A minibinder for the putative monooxygenase ydhR from Pseudonocardia

How does the starting design sit on its target? It is an 84-residue helical minibinder, and it lies against two target helices and the strands and loops beside them.

Target sequence: MAAMQTFVITFRLHDMTDDGYRALRDELAPAFAELPGLLATVWLADAATGTFGGVHLFTDTGAADAFAESRLFRTVVLCPHLADLRVQRFTVDETTTRRTQPGIRIVPTGAITLWPTAGTRSG
Starting design: GDEKLPEKFGIDEKIFDIMDKVLKHAESENFGEIMEELVKKVDEDNIEKFIAFVKKLINIEYYSDTQISQLKKFLEKLEEKKKQ

This is the structural model for those sequences.
């Protein structure tokens, strides 16, 4: 079984304003959205430490491998404005993850649907 | 669509192409020959930028021991070229 994979990428900013980073995210988001097999990205921010990043969920090892070889990934790791960059890759425990997603549903086709609120879902 | 992405992130396309090839071929048996060709393509005006990129890649702690070893060898060649 090809398992779902996730990348956790974190970094601090170097020589870049808050507006500059916002512009950077505006370029990154559509590029990630176009990745084959990307199921979701959760964008991270920690104002206290100035740390930012993303958690990027892929449908299988093939999609994750392709991302790691992509121009997008290379751009991120080579960007001079992303300091203290860390990249970690994990296999997803899909059973436990599915049991803990009350507001997000990942379907077998790779599509992600937002779970309705408890009231709307029971309706 | 992604072809202009490195430039938007402040990465010269020539630099991007060379660093991408370093990473793609780092585990190849013939990387020593590939490395020699890539070092020749590094303009003297860009040597410092390449050194900074290679050091960054080493410090990420994501790449394999083999990839890191080859990045360190590439760094040595860049430092040698810088002195010339």
């Amino acid at each position: 079984m090809a398992a779902m994979q996730t990348f956790v990428i974190t970094f601090r900013l170097h020589d870049m304003t808050d507006d500059g980073y916002r512009a950077l995210r505006d370029e990154l988001a559509p590029a990630f959205a176009e990745l084959p097999g990307l199921l979701a990205t959760v964008w991270l921010a920690d104002a206290a430490t100035g740390t930012f990043g993303g958690v990027h969920l892929f449908t299988d090892t093939g999609a994750a491998d392709a991302f790691a070889e992509s121009r997008l990934f290379r751009t991120v790791v080579l960007c001079p404005h992303l300091a203290d960059l860390r990249v970690q890759r994990f296999t997803v425990d899909e059973t436990t993850t599915r049991r803990t997603q009350p507001g997000i549903r990942i379907v077998p086709t790779g599509a992600i649907t937002l779970w309705p609120t408890a009231g709307t879902r029971s309706g | 669509g992604d072809e202009k992405l490195p430039e938007k992130f402040g990465i010269d396309e020539k630099i991007f192409d060379i660093m991408d090839k370093v990473l793609k071929h780092a585990e190849s048996e013939n990387f020593g020959e590939i490395m020699e060709e890539l070092v020749k393509k590094v303009d003297e005006d860009n040597i410092e930028k390449f050194i900074a990129f290679v050091k960054k890649l080493i410090n990420i702690e994501y790449y394999s021991d083999t990839q890191i070893s080859q990045l360190k060898k590439f760094l040595e060649k860049l430092e040698e070229k810088k002195k010339q």

The binder's helix 1 and the loop after it place L5, F9 and I11 on target residues that include L24, L28, L72, T75 and L78, while K8 forms a salt bridge with the target's E27. On helix 2, F16 packs on R71, R74 and L78, and E13 and D20 pair with R71 and R74. Helix 4 brings F53, K56, L57 and I60 to V77, L78 and their neighbors, and in the loop after it Y62 rests on F7, F73 and V87.

All structures here are modelled, and every shift in binding is a prediction, not a measurement. Each design below carries one or more edits to the parent sequence, meaning the best design so far. An edit is kept only if its design ranks higher.

1. What happens when helix 2 of the binder takes F16->I and D20->S together? The design ranks lower, and the parent sequence stays as it was. F16 packs on the target's R71, R74 and L78, but I16 hardly meets them. D20 has a salt bridge with R74, which S20 replaces with a hydrogen bond. Less bulk and a lost charge may both contribute, though the pair cannot be separated.

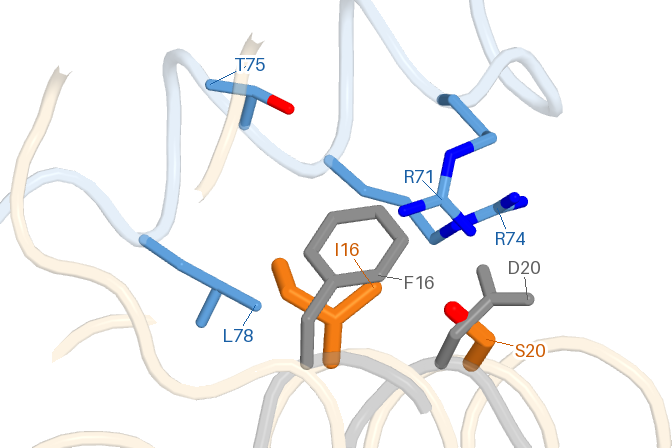
Close-up of F16->I and D20->S, with the old side chains in gray, the new ones in orange and the target's R71, R74, T75 and L78 in blue. These views use one predicted model apiece and draw its polar contacts as dashes; the text goes by what most predictions agree on, which may be fewer bonds.

2. Can a small polar residue stand in for a greasy one on helix 4, as in I60->S? This edit is expected to reduce affinity, so I60 stays. The isoleucine packs on the target's V77, L85 and V87. The serine keeps only L85, though the backbone here now hydrogen-bonds with the backbone of V87. That bond probably does not repay the lost hydrophobic contact.

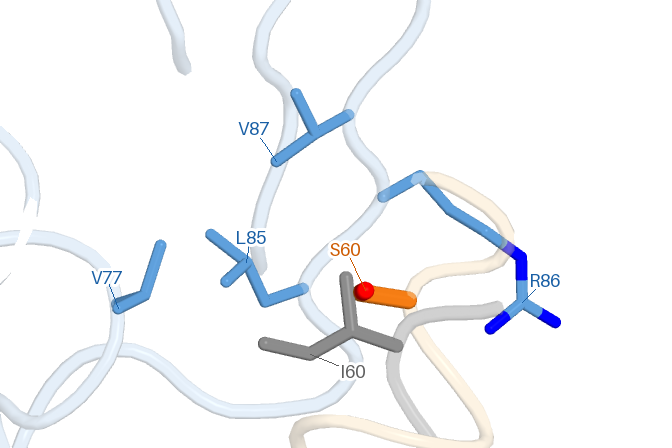
Close-up of I60->S, with the target's V77, L85, R86 and V87.

3. What if two aromatic residues change at once, F9->V on helix 1 and F16->H on helix 2? The design ranks far lower and is dropped. F9 packs on the target's L24, E27, L28, T75 and C79, while V9 reaches only T75 and C79. H16 packs on R71 and T75 and hydrogen-bonds to T75, but loses R74 and L78. Lost hydrophobic bulk is a likely cause, with the share of each edit unknown.

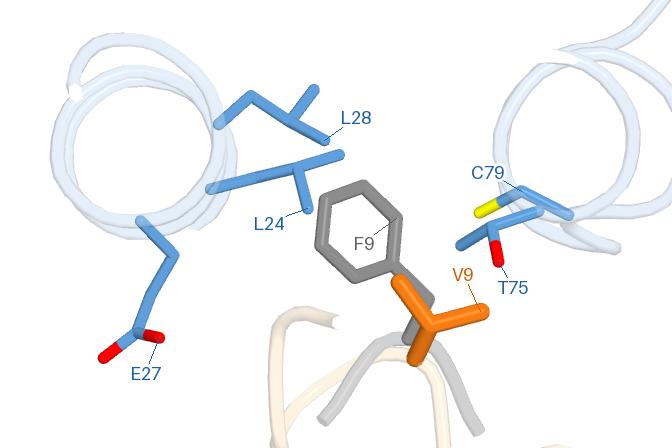
Close-up of F9->V, with the target's L24, E27, L28, T75 and C79.

4. How does the binder fare with K8->N on helix 1 and L23->Q on helix 2? A large drop in affinity is expected, and neither edit is carried forward. K8 packs on the target's E27 and forms a salt bridge with it; N8 has no charge and loses both. L23 packs on R74, whereas Q23 hydrogen-bonds to the backbone of A68. The missing charge pair may matter most, but the edits were only tested together.

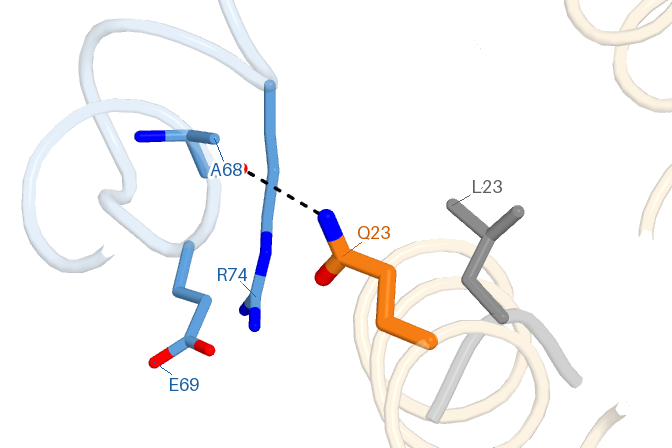
Close-up of L23->Q, with the old binder laid onto the new pose and the target's A68, E69 and R74.

5. Would a long, positively charged side chain suit the loop after helix 4, as in Y62->R? It ranks far lower, and Y62 remains. The tyrosine packs on the target's F7, F73 and V87. For the arginine, the model settles on no reliable placement, so its contacts cannot be read. A charged group is probably a poor replacement for an aromatic ring on so hydrophobic a patch.

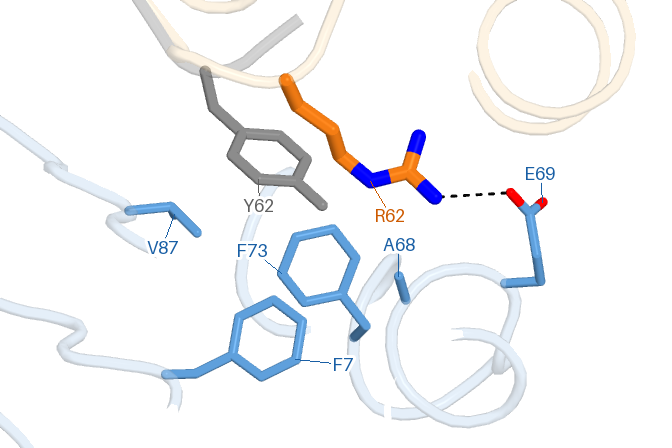
Close-up of Y62->R, with the target's F7, A68, E69, F73 and V87.

6. Does one more carbon in an acidic side chain make a difference, as in D20->E on helix 2? The design ranks lower, and D20 is retained. On contacts alone this is surprising: E20 keeps the salt bridge with the target's R74 and adds one with R71. The binder's K24, however, now packs on R74, and two positive charges so close may carry a cost.

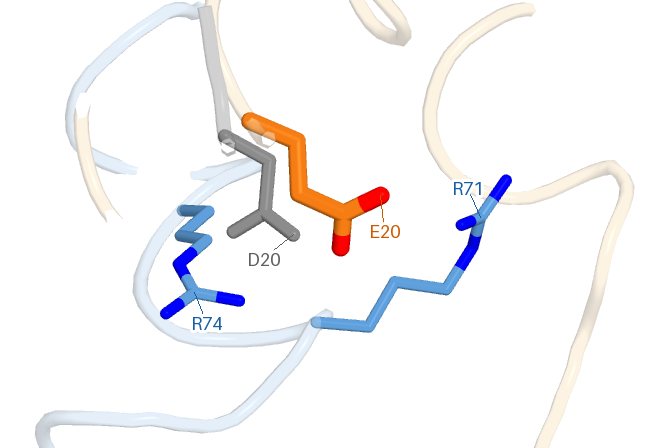
Close-up of D20->E, with the target's R71 and R74.

7. What follows from E3->H in the first loop combined with F16->S on helix 2? Affinity is expected to fall, and the parent sequence is unchanged. E3 makes a backbone hydrogen bond to the target's R71, while H3 has no lasting contact. F16 loses its packing on R71, R74 and L78, and S16 offers one hydrogen bond to R71. Serine is probably too small to fill the phenylalanine's place, though E3->H may also play a part.

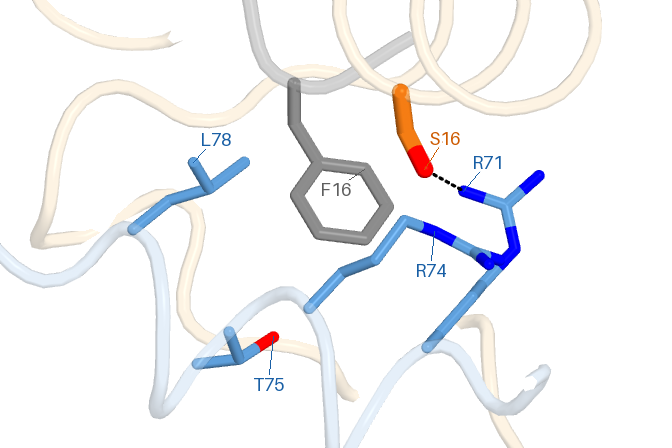
Close-up of F16->S, with the target's R71, R74, T75 and L78.

8. Is there room for a larger side chain in the loop after helix 1, as in G10->L? This design ranks lower, and the glycine stays. G10 only grazes the target's P80, and L10 makes no steady contact at all. Elsewhere, E3 and P6 let go of R71, and K8 no longer packs on E27. The bulkier residue may disturb its surroundings, but the contacts do not settle the matter.

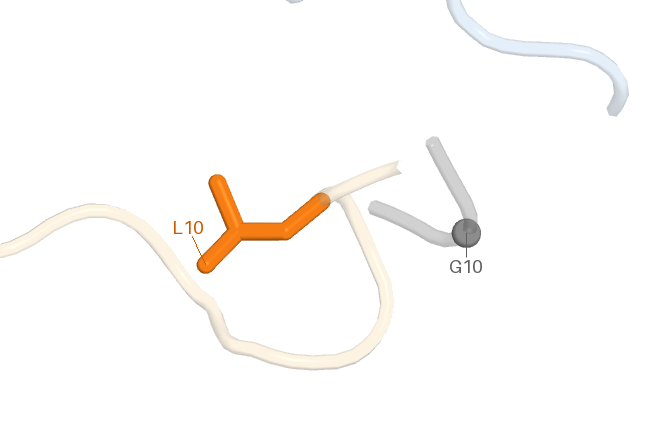
Close-up of G10->L, with the old binder laid onto the new pose and no target residue close enough to be drawn.

9. What does a polar residue do one position further along, in I11->S? It is expected to reduce affinity greatly, so I11 is kept. The isoleucine packs on the target's T75, L78 and C79. The serine makes only slight contact with L78, C79 and P80, and L5, P6 and F16 each lose some packing too. Serine probably has too little hydrophobic surface for this spot.

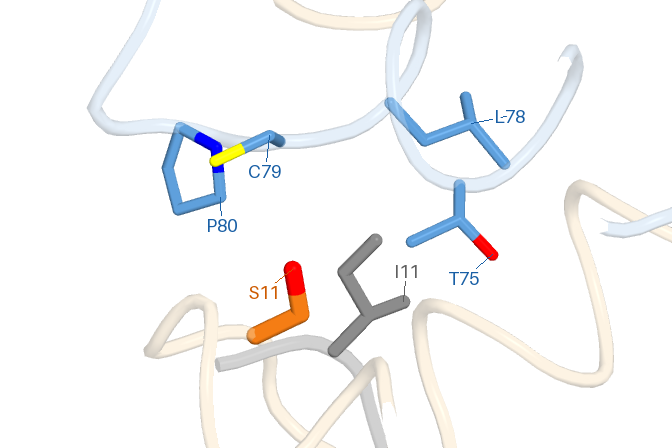
Close-up of I11->S, with the target's T75, L78, C79 and P80.

10. Can like-for-like swaps extend the contacts, with K8->R on helix 1 and Y62->W in the loop after helix 4? The design ranks lower, and both edits are set aside. R8 keeps the packing and the salt bridge with the target's E27. W62 still covers F7, F73 and V87 and adds Q88 and R89. Small losses appear at L5 and F9, yet the contacts do not clearly explain the result.

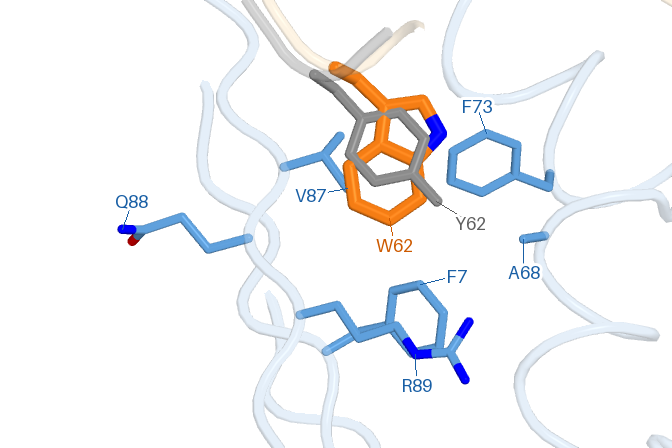
Close-up of Y62->W, with the target's F7, A68, F73, V87, Q88 and R89.

11. Can an edit away from the interface matter, as in Q70->N on helix 5? It ranks higher and becomes part of the parent sequence. Neither Q70 nor N70 has a steady contact with the target, and no other contact changes. Nothing at the interface explains the gain.

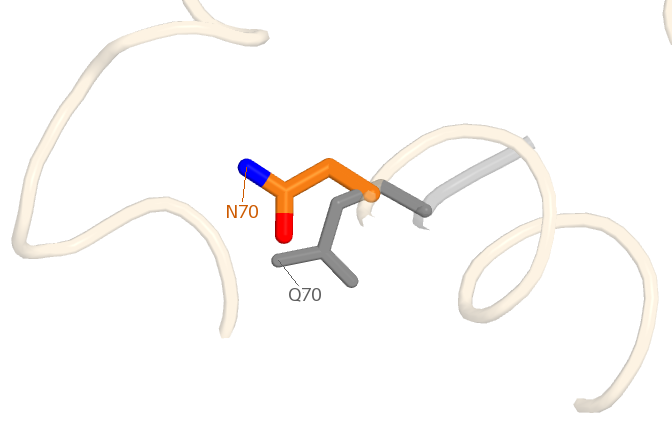
Close-up of Q70->N, with no target residue close enough to be drawn.

12. What comes of reversing a charge on helix 2 and trimming a side chain on helix 4, with K24->D and L57->A? Affinity is expected to improve, and both edits join the parent sequence. K24 lies near the target's R74, and D24 forms a salt bridge with it. L57 packs on V77 and L78, which A57 largely gives up. Replacing a positive charge beside an arginine is the likelier benefit, though the edits came as a pair.

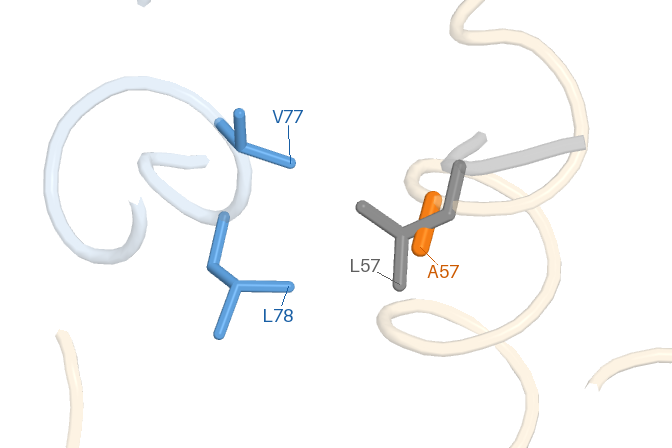
Close-up of L57->A, with the target's V77 and L78.

13. With D24 now nearby, is the charge at the next contact still needed, as D20->S asks? The design ranks lower, and D20 stays. Both residues make a backbone hydrogen bond to the target's R74, but only the aspartate adds a salt bridge. The binder's D17 also loses its salt bridge with R71. Weaker charge pairing with the two arginines is the probable reason.

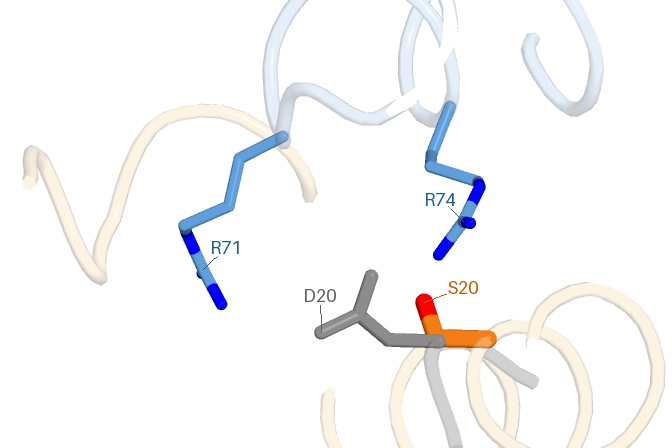
Close-up of D20->S, with the target's R71 and R74.

14. Is a longer acid as good at the newly changed position, in D24->E? It ranks level with the parent sequence, which keeps D24. The salt bridge with the target's R74 gives way to a slight contact, while L23 gains packing on L78 and Y62 on F73. Negative charge is present either way, which may be why so little changes.

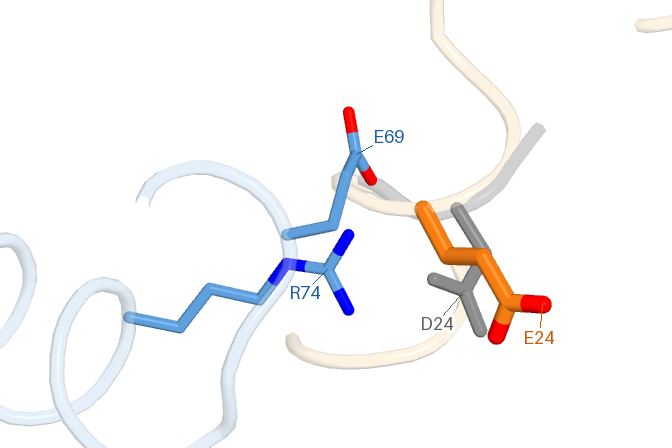
Close-up of D24->E, with the target's E69 and R74.

15. What if the residue just before Y62 loses its side chain altogether, in E61->G? This edit is expected to enhance affinity, and it enters the parent sequence. It costs a salt bridge with the target's R86. In return, the backbone of N59 hydrogen-bonds to R86, that of I60 pairs with the backbone of V87, and P6 packs on R71. Glycine's flexibility may let the chain settle closer here.

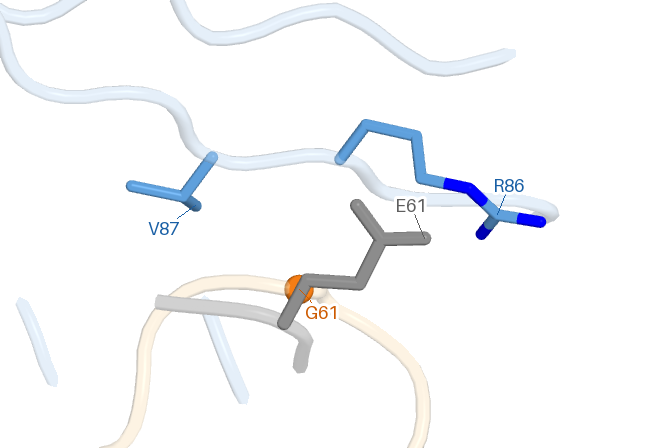
Close-up of E61->G, with the target's R86 and V87.

16. Does a hydroxyl group help on helix 1, as in F9->Y? The design ranks lower, and F9 remains. Y9 gains a hydrogen bond to the target's E27 but packs only on L24 and T75, losing L28 and C79. The added polar group probably fits poorly among these hydrophobic neighbors.

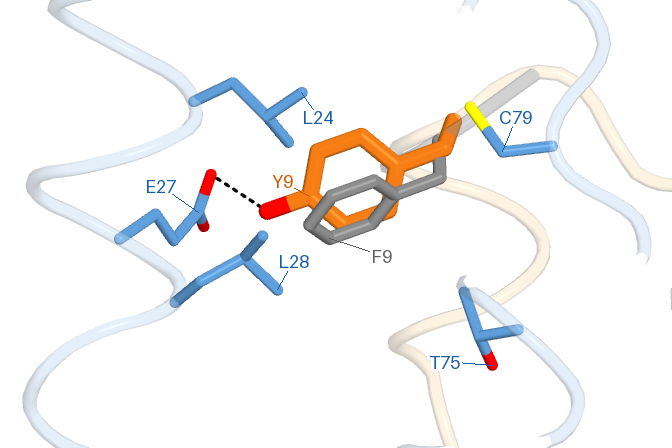
Close-up of F9->Y, with the target's L24, E27, L28, T75 and C79.

17. Could a smaller hydrophobic residue do the tyrosine's work, in Y62->V? It ranks far lower, and Y62 is kept. In the parent sequence Y62 packs on the target's F7, A68, F73, V87 and R89 and hydrogen-bonds to R89. V62 retains only F73 and V87. Being hydrophobic is apparently not enough; the ring's size seems to count.

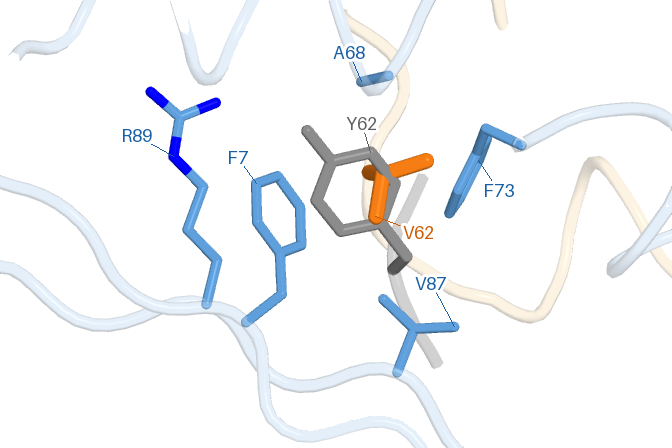
Close-up of Y62->V, with the target's F7, A68, F73, V87 and R89.

18. Does the side chain at the end of helix 4 contribute, as N59->A asks? Hardly any change is predicted, and the parent sequence keeps N59. The asparagine's contact is a hydrogen bond from its backbone to the target's R86. A59 loses it and only brushes L85 and R86, so this bond seems to carry little weight.

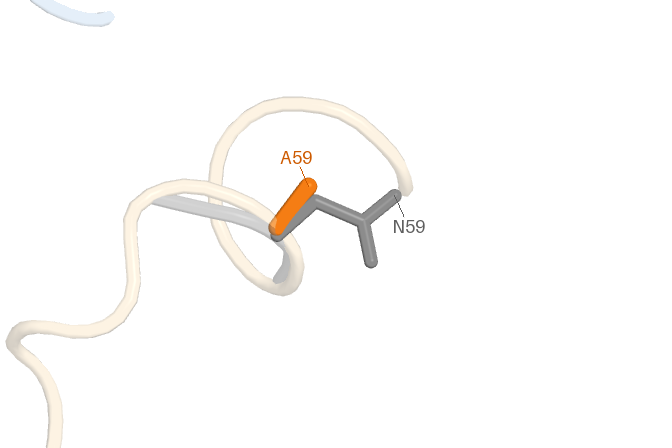
Close-up of N59->A, with no target residue close enough to be drawn.

Which design ends up best? It is the one reached with E61->G, which also carries Q70->N, K24->D and L57->A. It ranks far higher than the starting design.

Final design: GDEKLPEKFGIDEKIFDIMDKVLDHAESENFGEIMEELVKKVDEDNIEKFIAFVKKAINIGYYSDTQISNLKKFLEKLEEKKKQ

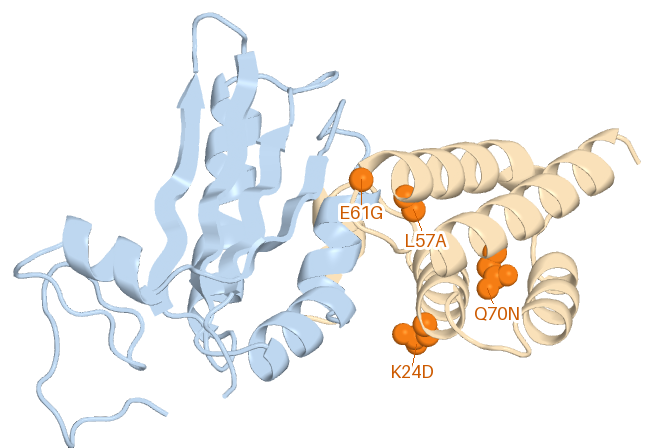
The whole final complex, with the target in pale blue, the binder in pale orange and the side chains that differ from the start as orange spheres.

What does this target want from a binder? The predictions favor hydrophobic side chains on its greasy surface: phenylalanine at 9, and isoleucine at 11 and 60. Valine and tyrosine both do worse at 9, the valine in a paired design, and serine does worse at 11 and 60. Phenylalanine also looks best at 16, although each replacement there came with a second edit.

Position 62 calls for a tyrosine. Arginine and valine rank far lower, and tryptophan offers no gain, though it was tried alongside K8->R.

Charge should oppose charge. Near the target's R71 and R74, the predictions favor aspartate at 20 over serine or glutamate, and an acid of either length at 24. Facing E27, a positive charge at 8 looks sensible, but its edits were never tested alone.

Some positions ask for little. Glycine suits 10 and 61, and N59 can become alanine at no clear cost. The benefit of Q70->N remains unexplained, and that of L57->A cannot be told apart from K24->D. What the predictions advise against is polar or undersized residues in the hydrophobic contacts, and positive charge beside R74.